Shaping a minibinder against an alanine racemase N-terminal domain-containing protein

Our target is an alanine racemase N-terminal domain-containing protein from Peronosporaceae, possibly just one domain of it, and our binder has 90 residues.

Target sequence: MKSTRQIQELVQKAPLFPADVQWHYIGHIQSNKAKTLVRDVPNLFMVETVDSIKIANALDKASAEFRDAQLHVLVQINTSEEEQKSGVAAEESLEVARHIEASCANLKLAGLMTIGRYGDTTSECFDRLVACRKRIAEALGKSETELALSMGMSSDFELAIACGSTYVRVGSTIFGARNYAKQG

Starting design: DKEEEKKIVKRFRKFLKRLRKLQNPDGKEEPAKIKLEERAVYIYDPDGEPLLSLGVLEVPYKDRIVPVILMKAEEISEELLEEFKKAVNE

Computed backbone of the complex, before any changes:
């Protein structure tokens, strides 16, 4: 699976970078590879792609065994209305979030993430993630500001910020997807 | 390589203009200062190449500070980082 290769690449690359790098992992995680990710990347800071109770439990167990502090996690929500896309369905997101909060002592539920629909010029996917945060915060007795929203990238960061994003990821707008794609 | 870095700096200045316009669409009030925090953050994107953050822009927007993670697959030169610092402080 692609996630196995990506985890192995991170394990190989992490020692080549300064020890103060805070690694975020964004990608599918097979439950039998959660241990490798947590054990072999000691400066892993955040996993943004938790989309099931099974993955949450695997990360929690690994964190209990190998870490001195909570691993930050985001629940990935499928906001795209595309049935096959990654992430937990919005209506199932509360169950995953509640489980992390109640049963995963070695994880910190830090917020939610979505990739949304590529090429979408509307705020619909962002609005759905905001709605999920509101429901989850209310159910858990938290302020919405305790839960980050990781949404928005190079093509839509203004709209994402206006909609309430608290993490934005920008690469190609600055560093040049054009240089690789010869489209510039 | 210096020509590519000049292009990157130009795109970064354009990006900062977009952020500042988002902060103040009417251009009427005091601009909130964007800060560049030097934090090494690495994001492994399943749909793209692995990226290394050279830093995080802390962008004030209304009642929030929004971290904007600057993502590149390789470390960037100290010279490029200094140009980014200059651009942010303008």
């Amino acid at each position: 699976m692609k996630s196995t290769r990506q985890i192995q690449e991170l394990v190989q690359k992490a020692p080549l970078f300064p020890a103060d790098v805070q690694w975020h992992y964004i990608g599918h995680i097979q439950s039998n590879k959660a241990k490798t990710l947590v054990r072999d990347v000691p400066n892993l800071f955040m996993v943004e792609t938790v989309d099931s109770i099974k993955i949450a439990n695997a990360l929690d167990k690994a964190s209990a065994e190998f870490r001195d502090a909570q691993l930050h996690v985001l629940v990935q929500i499928n906001t795209s209305e595309e049935e096959q896309k990654s992430g937990v369905a919005a209506e199932e997101s509360l169950e995953v979030a509640r489980h992390i909060e109640a049963s995963c002592a070695n994880l910190k539920l830090a917020g939610l993430m979505t990739i949304g629909r590529y090429g979408d010029t509307t705020s619909e996917c962002f609005d759905r993630l905001v709605a999920c945060r509101k429901r989850i915060a209310e159910a858990l007795g938290k302020s919405e500001t305790e839960l980050a929203l990781s949404m928005g990238m190079s093509s839509d960061f203004e709209l994402a910020i206006a909609c309430g994003s608290t993490y934005v990821r920008v690469g190609s707008t600055i560093f040049g997807a054009r240089n690789y794609a010869k489209q510039g | 390589d210096k020509e590519e870095e000049k292009k990157i700096v130009k795109r970064f200045r354009k990006f900062l203009k977009r952020l500042r316009k988002l902060q103040n669409p009417d251009g009427k009030e005091e601009p909130a200062k964007i800060k560049l925090e030097e934090r090494a953050v690495y994001i492994y994107d399943p749909d793209g190449e692995p990226l290394l953050s050279l830093g995080v822009l802390e962008v004030p927007y209304k009642d929030r500070i929004v971290p904007v993670i600057l993502m590149k697959a390789e470390e960037i030169s100290e010279e490029l980082l200094e140009e980014f610092k200059k651009a942010v402080n303008e």

The binder starts out pairing backbone to backbone with two target strands: its second strand runs along target Q22 to I26, and its fourth along target V168 to V170. Its first helix lies across target F157, E158, I161 and I174, while several of its side chains gather around target F175. Every structure and binding effect here is a prediction from computer-modelled interfaces, not a measurement. All substitutions are in the binder.

1. The binder with E to P at position 38, L to F at 54 and I to F at 69 should bind more avidly than the starting design, by prediction. On the third strand, F54 reaches target F175, which L54 does not, though binder L70 loses that contact. On the fourth, F69 keeps the backbone pairing and adds target R169 to its contact with Y167. Position 38 makes no steady contact either way. The larger rings plausibly fill the interface better, but we cannot divide the credit. All three substitutions carry forward.

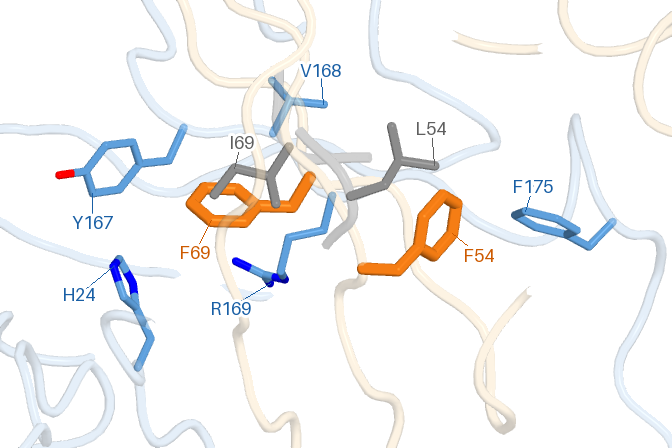
I to F at 69 and L to F at 54, with old side chains gray, new ones orange, and target residues including Y167, R169 and F175 blue. Throughout, dashed lines are the polar contacts of just the one model drawn; the description keeps to bonds found in a majority of the models.

2. The mutant with I to M at position 43, M to W at 71 and F to Q at 84 is expected to bind less avidly than the best design so far. W71 adds target G171, but M43 loosens the second strand's hold on target I26 and R169, and polar Q84 only grazes target F175. Binder F54 and I76 also leave F175, although L70 returns. Thinner hydrophobic cover there may be the cost.

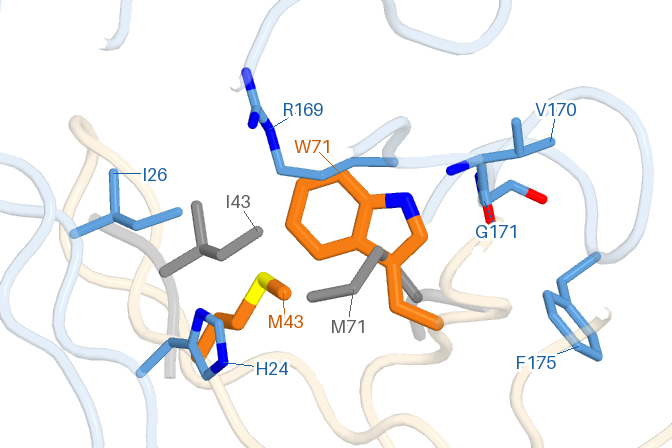
M to W at 71 and I to M at 43, with target I26, R169, G171 and F175.

3. With D to N at position 47, Y to F at 61 and I to K at 76 in place, the binder is predicted to underperform the best design so far. F61 keeps tyrosine's contacts with target I161 and A162, and position 47 hardly participates. The clearest loss is in a loop, where I76 rests on target F175 and charged K76 does not, making lysine the likeliest culprit.

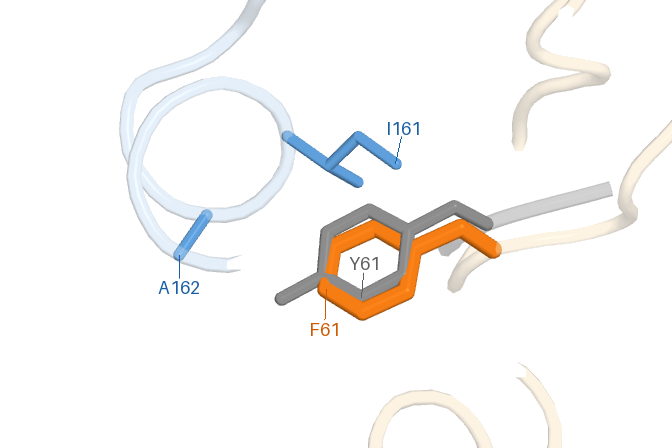
Y to F at 61, with target I161 and A162.

4. Next come R to Y at position 18, D to T at 45 and F to L at 84. Predicted target engagement falls far below that of the best design so far. The mutant cannot be placed reliably, so we have only the old contacts to read. Binder R18 and D45 form salt bridges with target E158 and R178 respectively, and F84 sits against target F175. Neither replacement at 18 or 45 is charged, but no single substitution can be blamed.

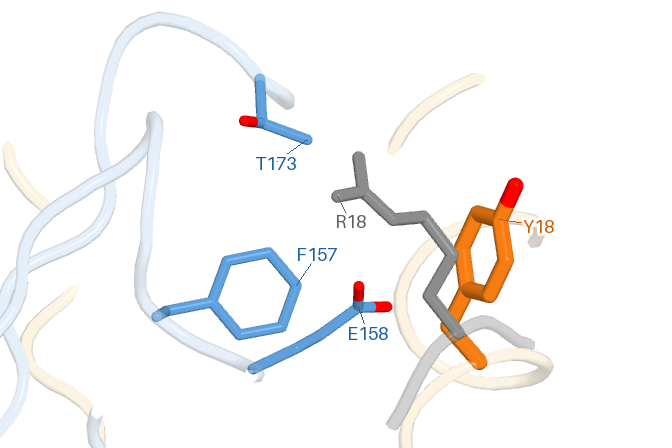
R to Y at 18, with target F157, E158 and T173.

5. Against the best design so far, R to M at position 11, R to T at 39 and V to P at 66 likely lose heavily on predicted binding. M11 still touches target I174 but cannot make arginine's hydrogen bond to its backbone. Position 39 stays peripheral. P66 touches more target residues than valine, yet binder R64 loses target G164 and its hydrogen bond to S165. Proline may be distorting the fourth strand.

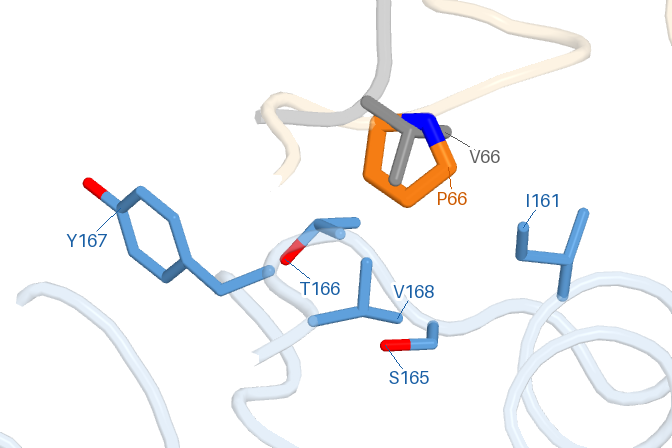
V to P at 66, with target I161, S165 and T166.

6. The binder with I to W at position 8, D to Q at 45 and I to L at 76 is predicted to bind about as avidly as the best design so far, which we keep. W8 and L76 preserve hydrophobic contact with target F175. Q45 gives up the salt bridge to target R178, and binder R11 loses its hydrogen bond to target I174. Both polar links therefore look dispensable, unless the other changes compensate.

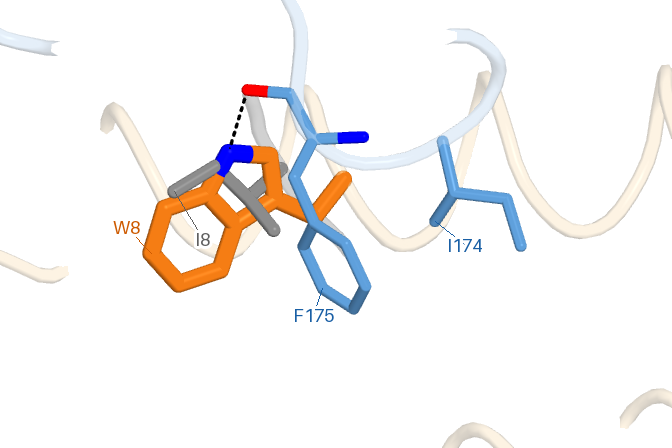
I to W at 8, with target I174 and F175.

7. The mutant with Y to N at position 44, L to W at 70 and M to F at 71 is expected to bind less avidly than the best design so far. N44 adds hydrogen bonds to target Q6 and Y25, W70 reaches target I174 and F175, and F71 adds target G171. Binder F54 shifts from target F175 to F17. These mostly look like gains, so the contacts do not explain the result.

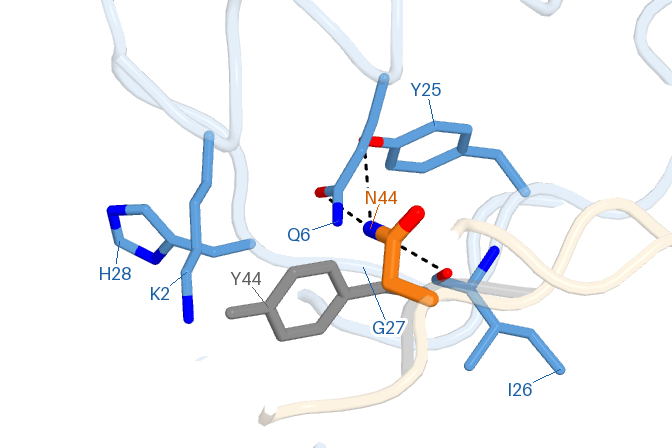
Y to N at 44, with target Q6, Y25, I26 and G27.

8. With R to N at position 18 in place, the binder is predicted to underperform the best design so far by a wide margin. From the first helix, arginine lies against target F157 while its charged tip pairs with E158. Short, neutral asparagine does neither. This lone substitution suggests that reach and positive charge matter here, which also fits the mutant carrying tyrosine at 18.

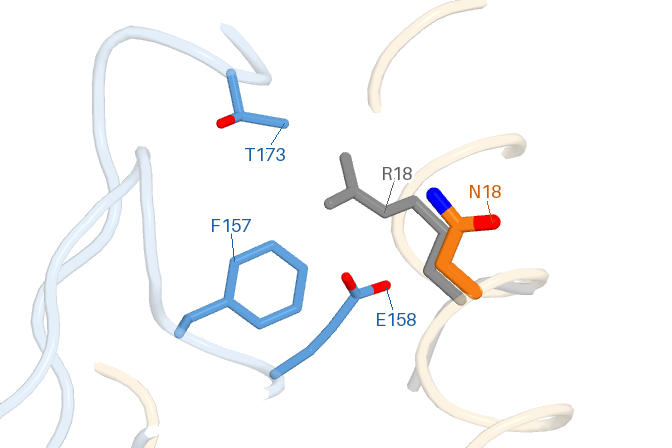
R to N at 18, with target F157, E158 and T173.

9. For P to M at position 50, computed target engagement is comparable to that of the best design so far. This loop residue trades contact with target E9 for K13, F17 and W23, while binder A40 leaves target V21. The longer side chain finds more surface with no net predicted benefit, so proline stays.

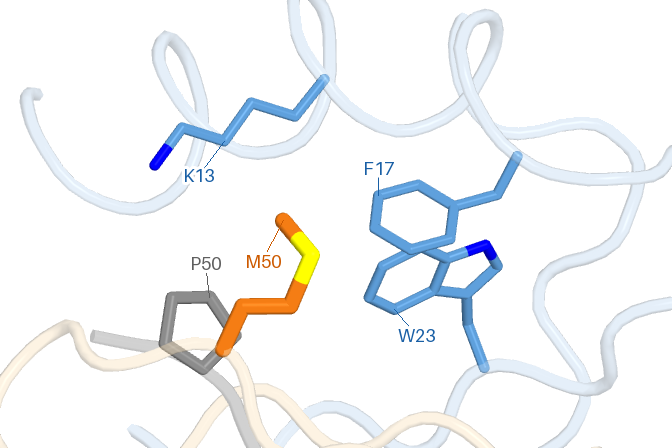
P to M at 50, with the old binder laid onto the new pose beside target K13, F17 and W23.

10. Against the best design so far, F to Q at position 12 likely loses on predicted binding. Glutamine still touches target I174 and even adds F175, but it puts a polar amide where a ring met a hydrophobic surface, probably a poor exchange. Elsewhere, binder R18 gains contacts, while R11 loses its hydrogen bond and M71 leaves target R169.

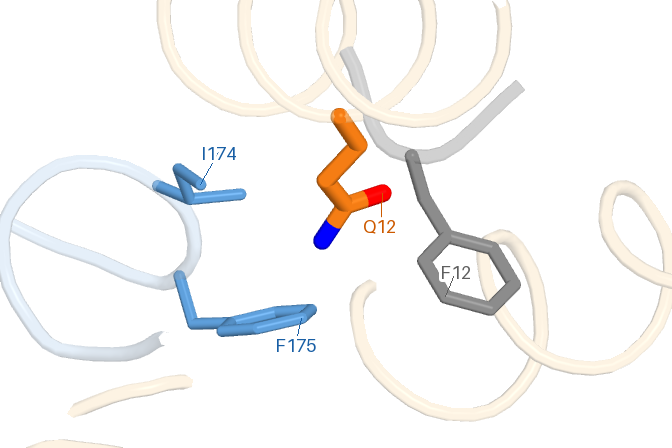
F to Q at 12, with target I174 and F175.

11. The binder with Y to E at position 42, D to I at 47 and Y to Q at 61 is predicted to bind far less avidly than the best design so far. Y42 hydrogen-bonds to target E9 and lies against W23. Glutamate keeps the strand paired but loses both interactions and brings a negative charge near E9. Repulsion is a plausible cause, though Q61 also loses target A162. Position 47 remains marginal.

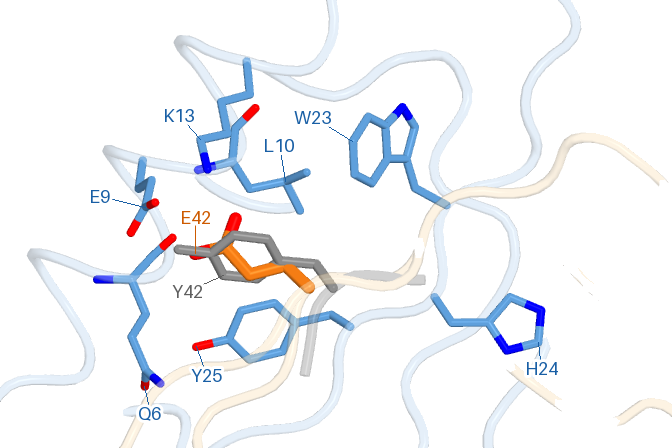
Y to E at 42, with target E9, L10, W23 and H24.

12. The mutant with R to K at position 64, I to H at 65 and M to K at 71 is expected to bind less avidly than the best design so far. All three sit on the fourth strand. K64 keeps the charge but loses arginine's hydrogen bonds to the backbone of target I161 and S165. Position 65 has no steady contact, and K71 places a positive charge beside target R169. Either lysine could be responsible.

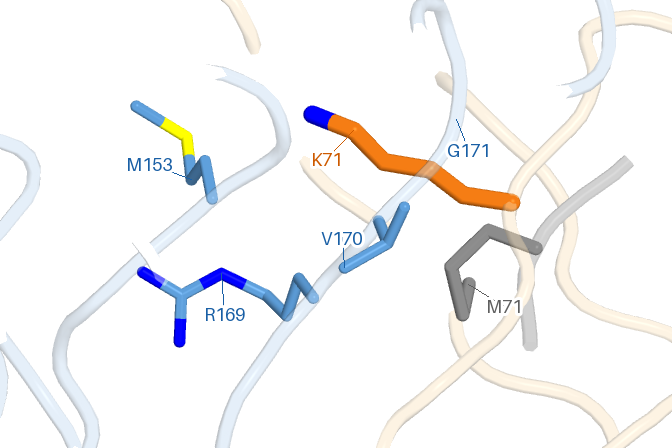
M to K at 71, with target R169, V170 and G171.

13. With L to F at position 22 in place, the binder is predicted to fall far short of the best design so far. Both side chains touch target E158 and I161, so the local contacts offer little explanation. Binder A40 and I76 do lose target V21 and F175, respectively. Perhaps the ring is too bulky for this spot on the first helix and shifts the binder.

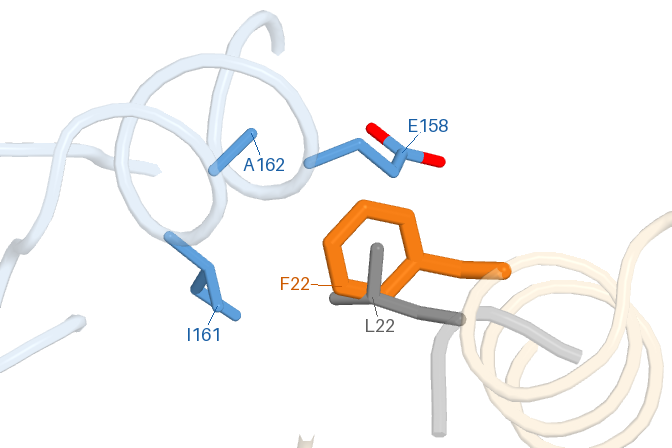
L to F at 22, with target E158, I161 and A162.

14. The modelled effect of I to V at position 43 leaves target engagement comparable to that of the best design so far. Valine, smaller but still well suited to a strand, keeps target I26 and lets go of R169. That contact seems to matter little, and we keep isoleucine.

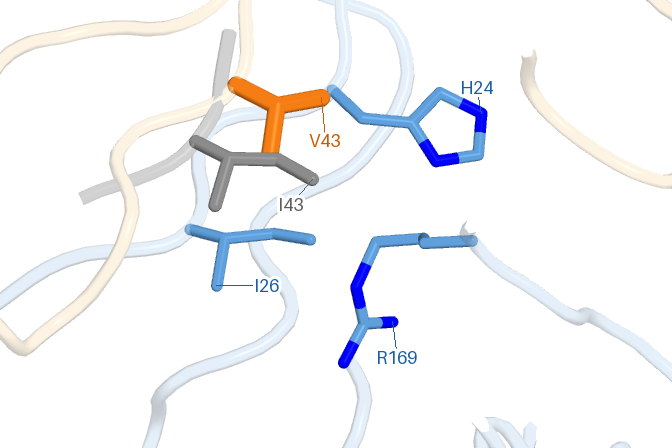
I to V at 43, with target H24, I26 and R169.

15. Against the best design so far, P to H at position 67 likely wins on predicted binding, and by a large margin. Proline has no backbone NH to donate. Histidine has one, and a new backbone hydrogen bond forms with target T166 while the bond to V168 and the contact with Y167 remain. Binder Y61 loses target A162. The gain probably comes from longer strand pairing, perhaps more than from the histidine ring. This substitution carries forward.

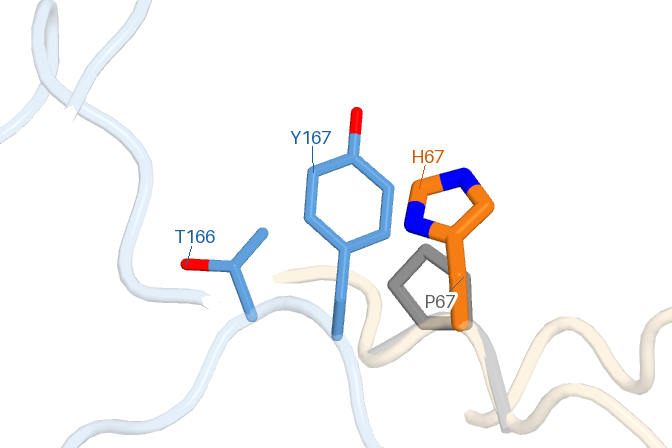
P to H at 67, with target T166 and Y167.

16. The binder with Y to F at position 42 is predicted to bind as avidly as the best design so far, in which Y42 now only brushes the target. F42 settles against target Q6, E9, L10, W23 and Y25, and pairs with the backbone of H24 and I26. The contacts do not explain why this brings no gain. Tyrosine stays.

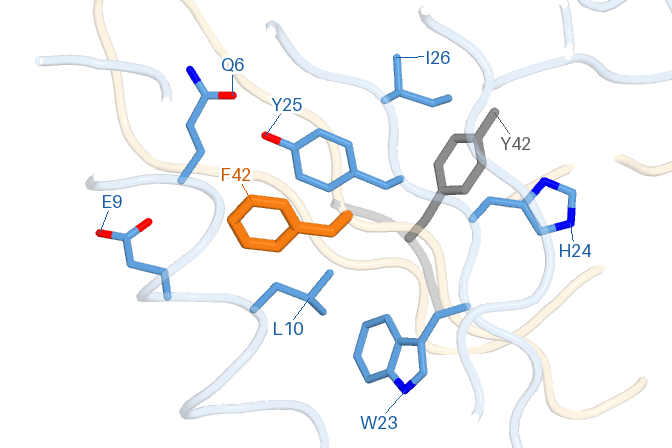
Y to F at 42, with target E9, L10, W23 and Y25.

17. The mutant with E to K at position 37, Y to F at 42 and I to S at 43 is expected to bind about as well as the best design so far. Position 37 has no steady contact with either charge, F42 again settles against target W23 and its neighbours, and little S43 touches target I26. The second strand seems fairly tolerant. We adopt none of these substitutions.

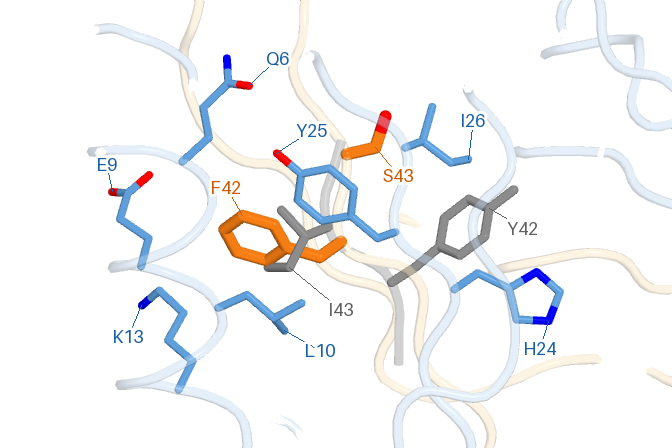
Y to F at 42 and I to S at 43, with target E9, L10, Y25 and I26.

18. With D to F at position 45, P to W at 50 and E to W at 75 in place, the binder is predicted to match the best design so far. W50 hydrogen-bonds to target E9 and touches K13, W75 reaches target F17, and F45 only skims the surface. These loop aromatics add contact without a net predicted gain, so we leave them behind.

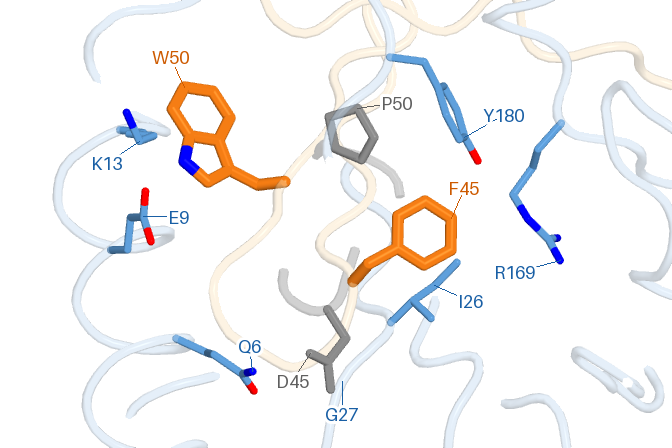
P to W at 50 and D to F at 45, with target E9, K13, I26 and R169.

The best design overall is mutant 15, which carries E to P at 38, L to F at 54, P to H at 67 and I to F at 69. Its interface is modelled with confidence, and its predicted binding is far better than that of the start.

Final design: DKEEEKKIVKRFRKFLKRLRKLQNPDGKEEPAKIKLEPRAVYIYDPDGEPLLSFGVLEVPYKDRIVHVFLMKAEEISEELLEEFKKAVNE

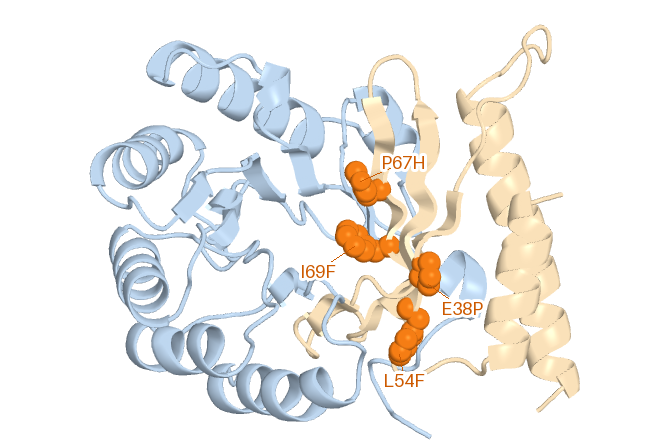
The final complex, with the target pale blue, the binder pale orange, and side chains that differ from the start as orange spheres.

So what does this target want? The predictions favor a binder strand whose positions 67, 69 and 71 pair with the backbone of target T166, V168 and V170, with histidine in place of proline at 67. Alongside, they support phenylalanine at 69 against target Y167 and R169, methionine at 71, and arginine at 64 reaching the target backbone, though these choices were tested only in combinations.

On the first helix, single substitutions favor arginine at 18 for target F157 and E158, leucine at 22 for target I161, and phenylalanine at 12 for target I174. Hydrophobic side chains at binder 8, 76 and 84 appear to suit target F175. Binder F54 ends up against target F17, and the second strand makes no steady contact in the final model.

The predictions argue against a short neutral residue at 18, a bulky ring at 22 and a polar amide at 12. Less directly, they discourage proline at 66, a negative charge at 42 near target E9, and polar replacements around target F175. Extra contacts from the loops bring no predicted gain, whereas the substitution that extends backbone pairing brings a large one.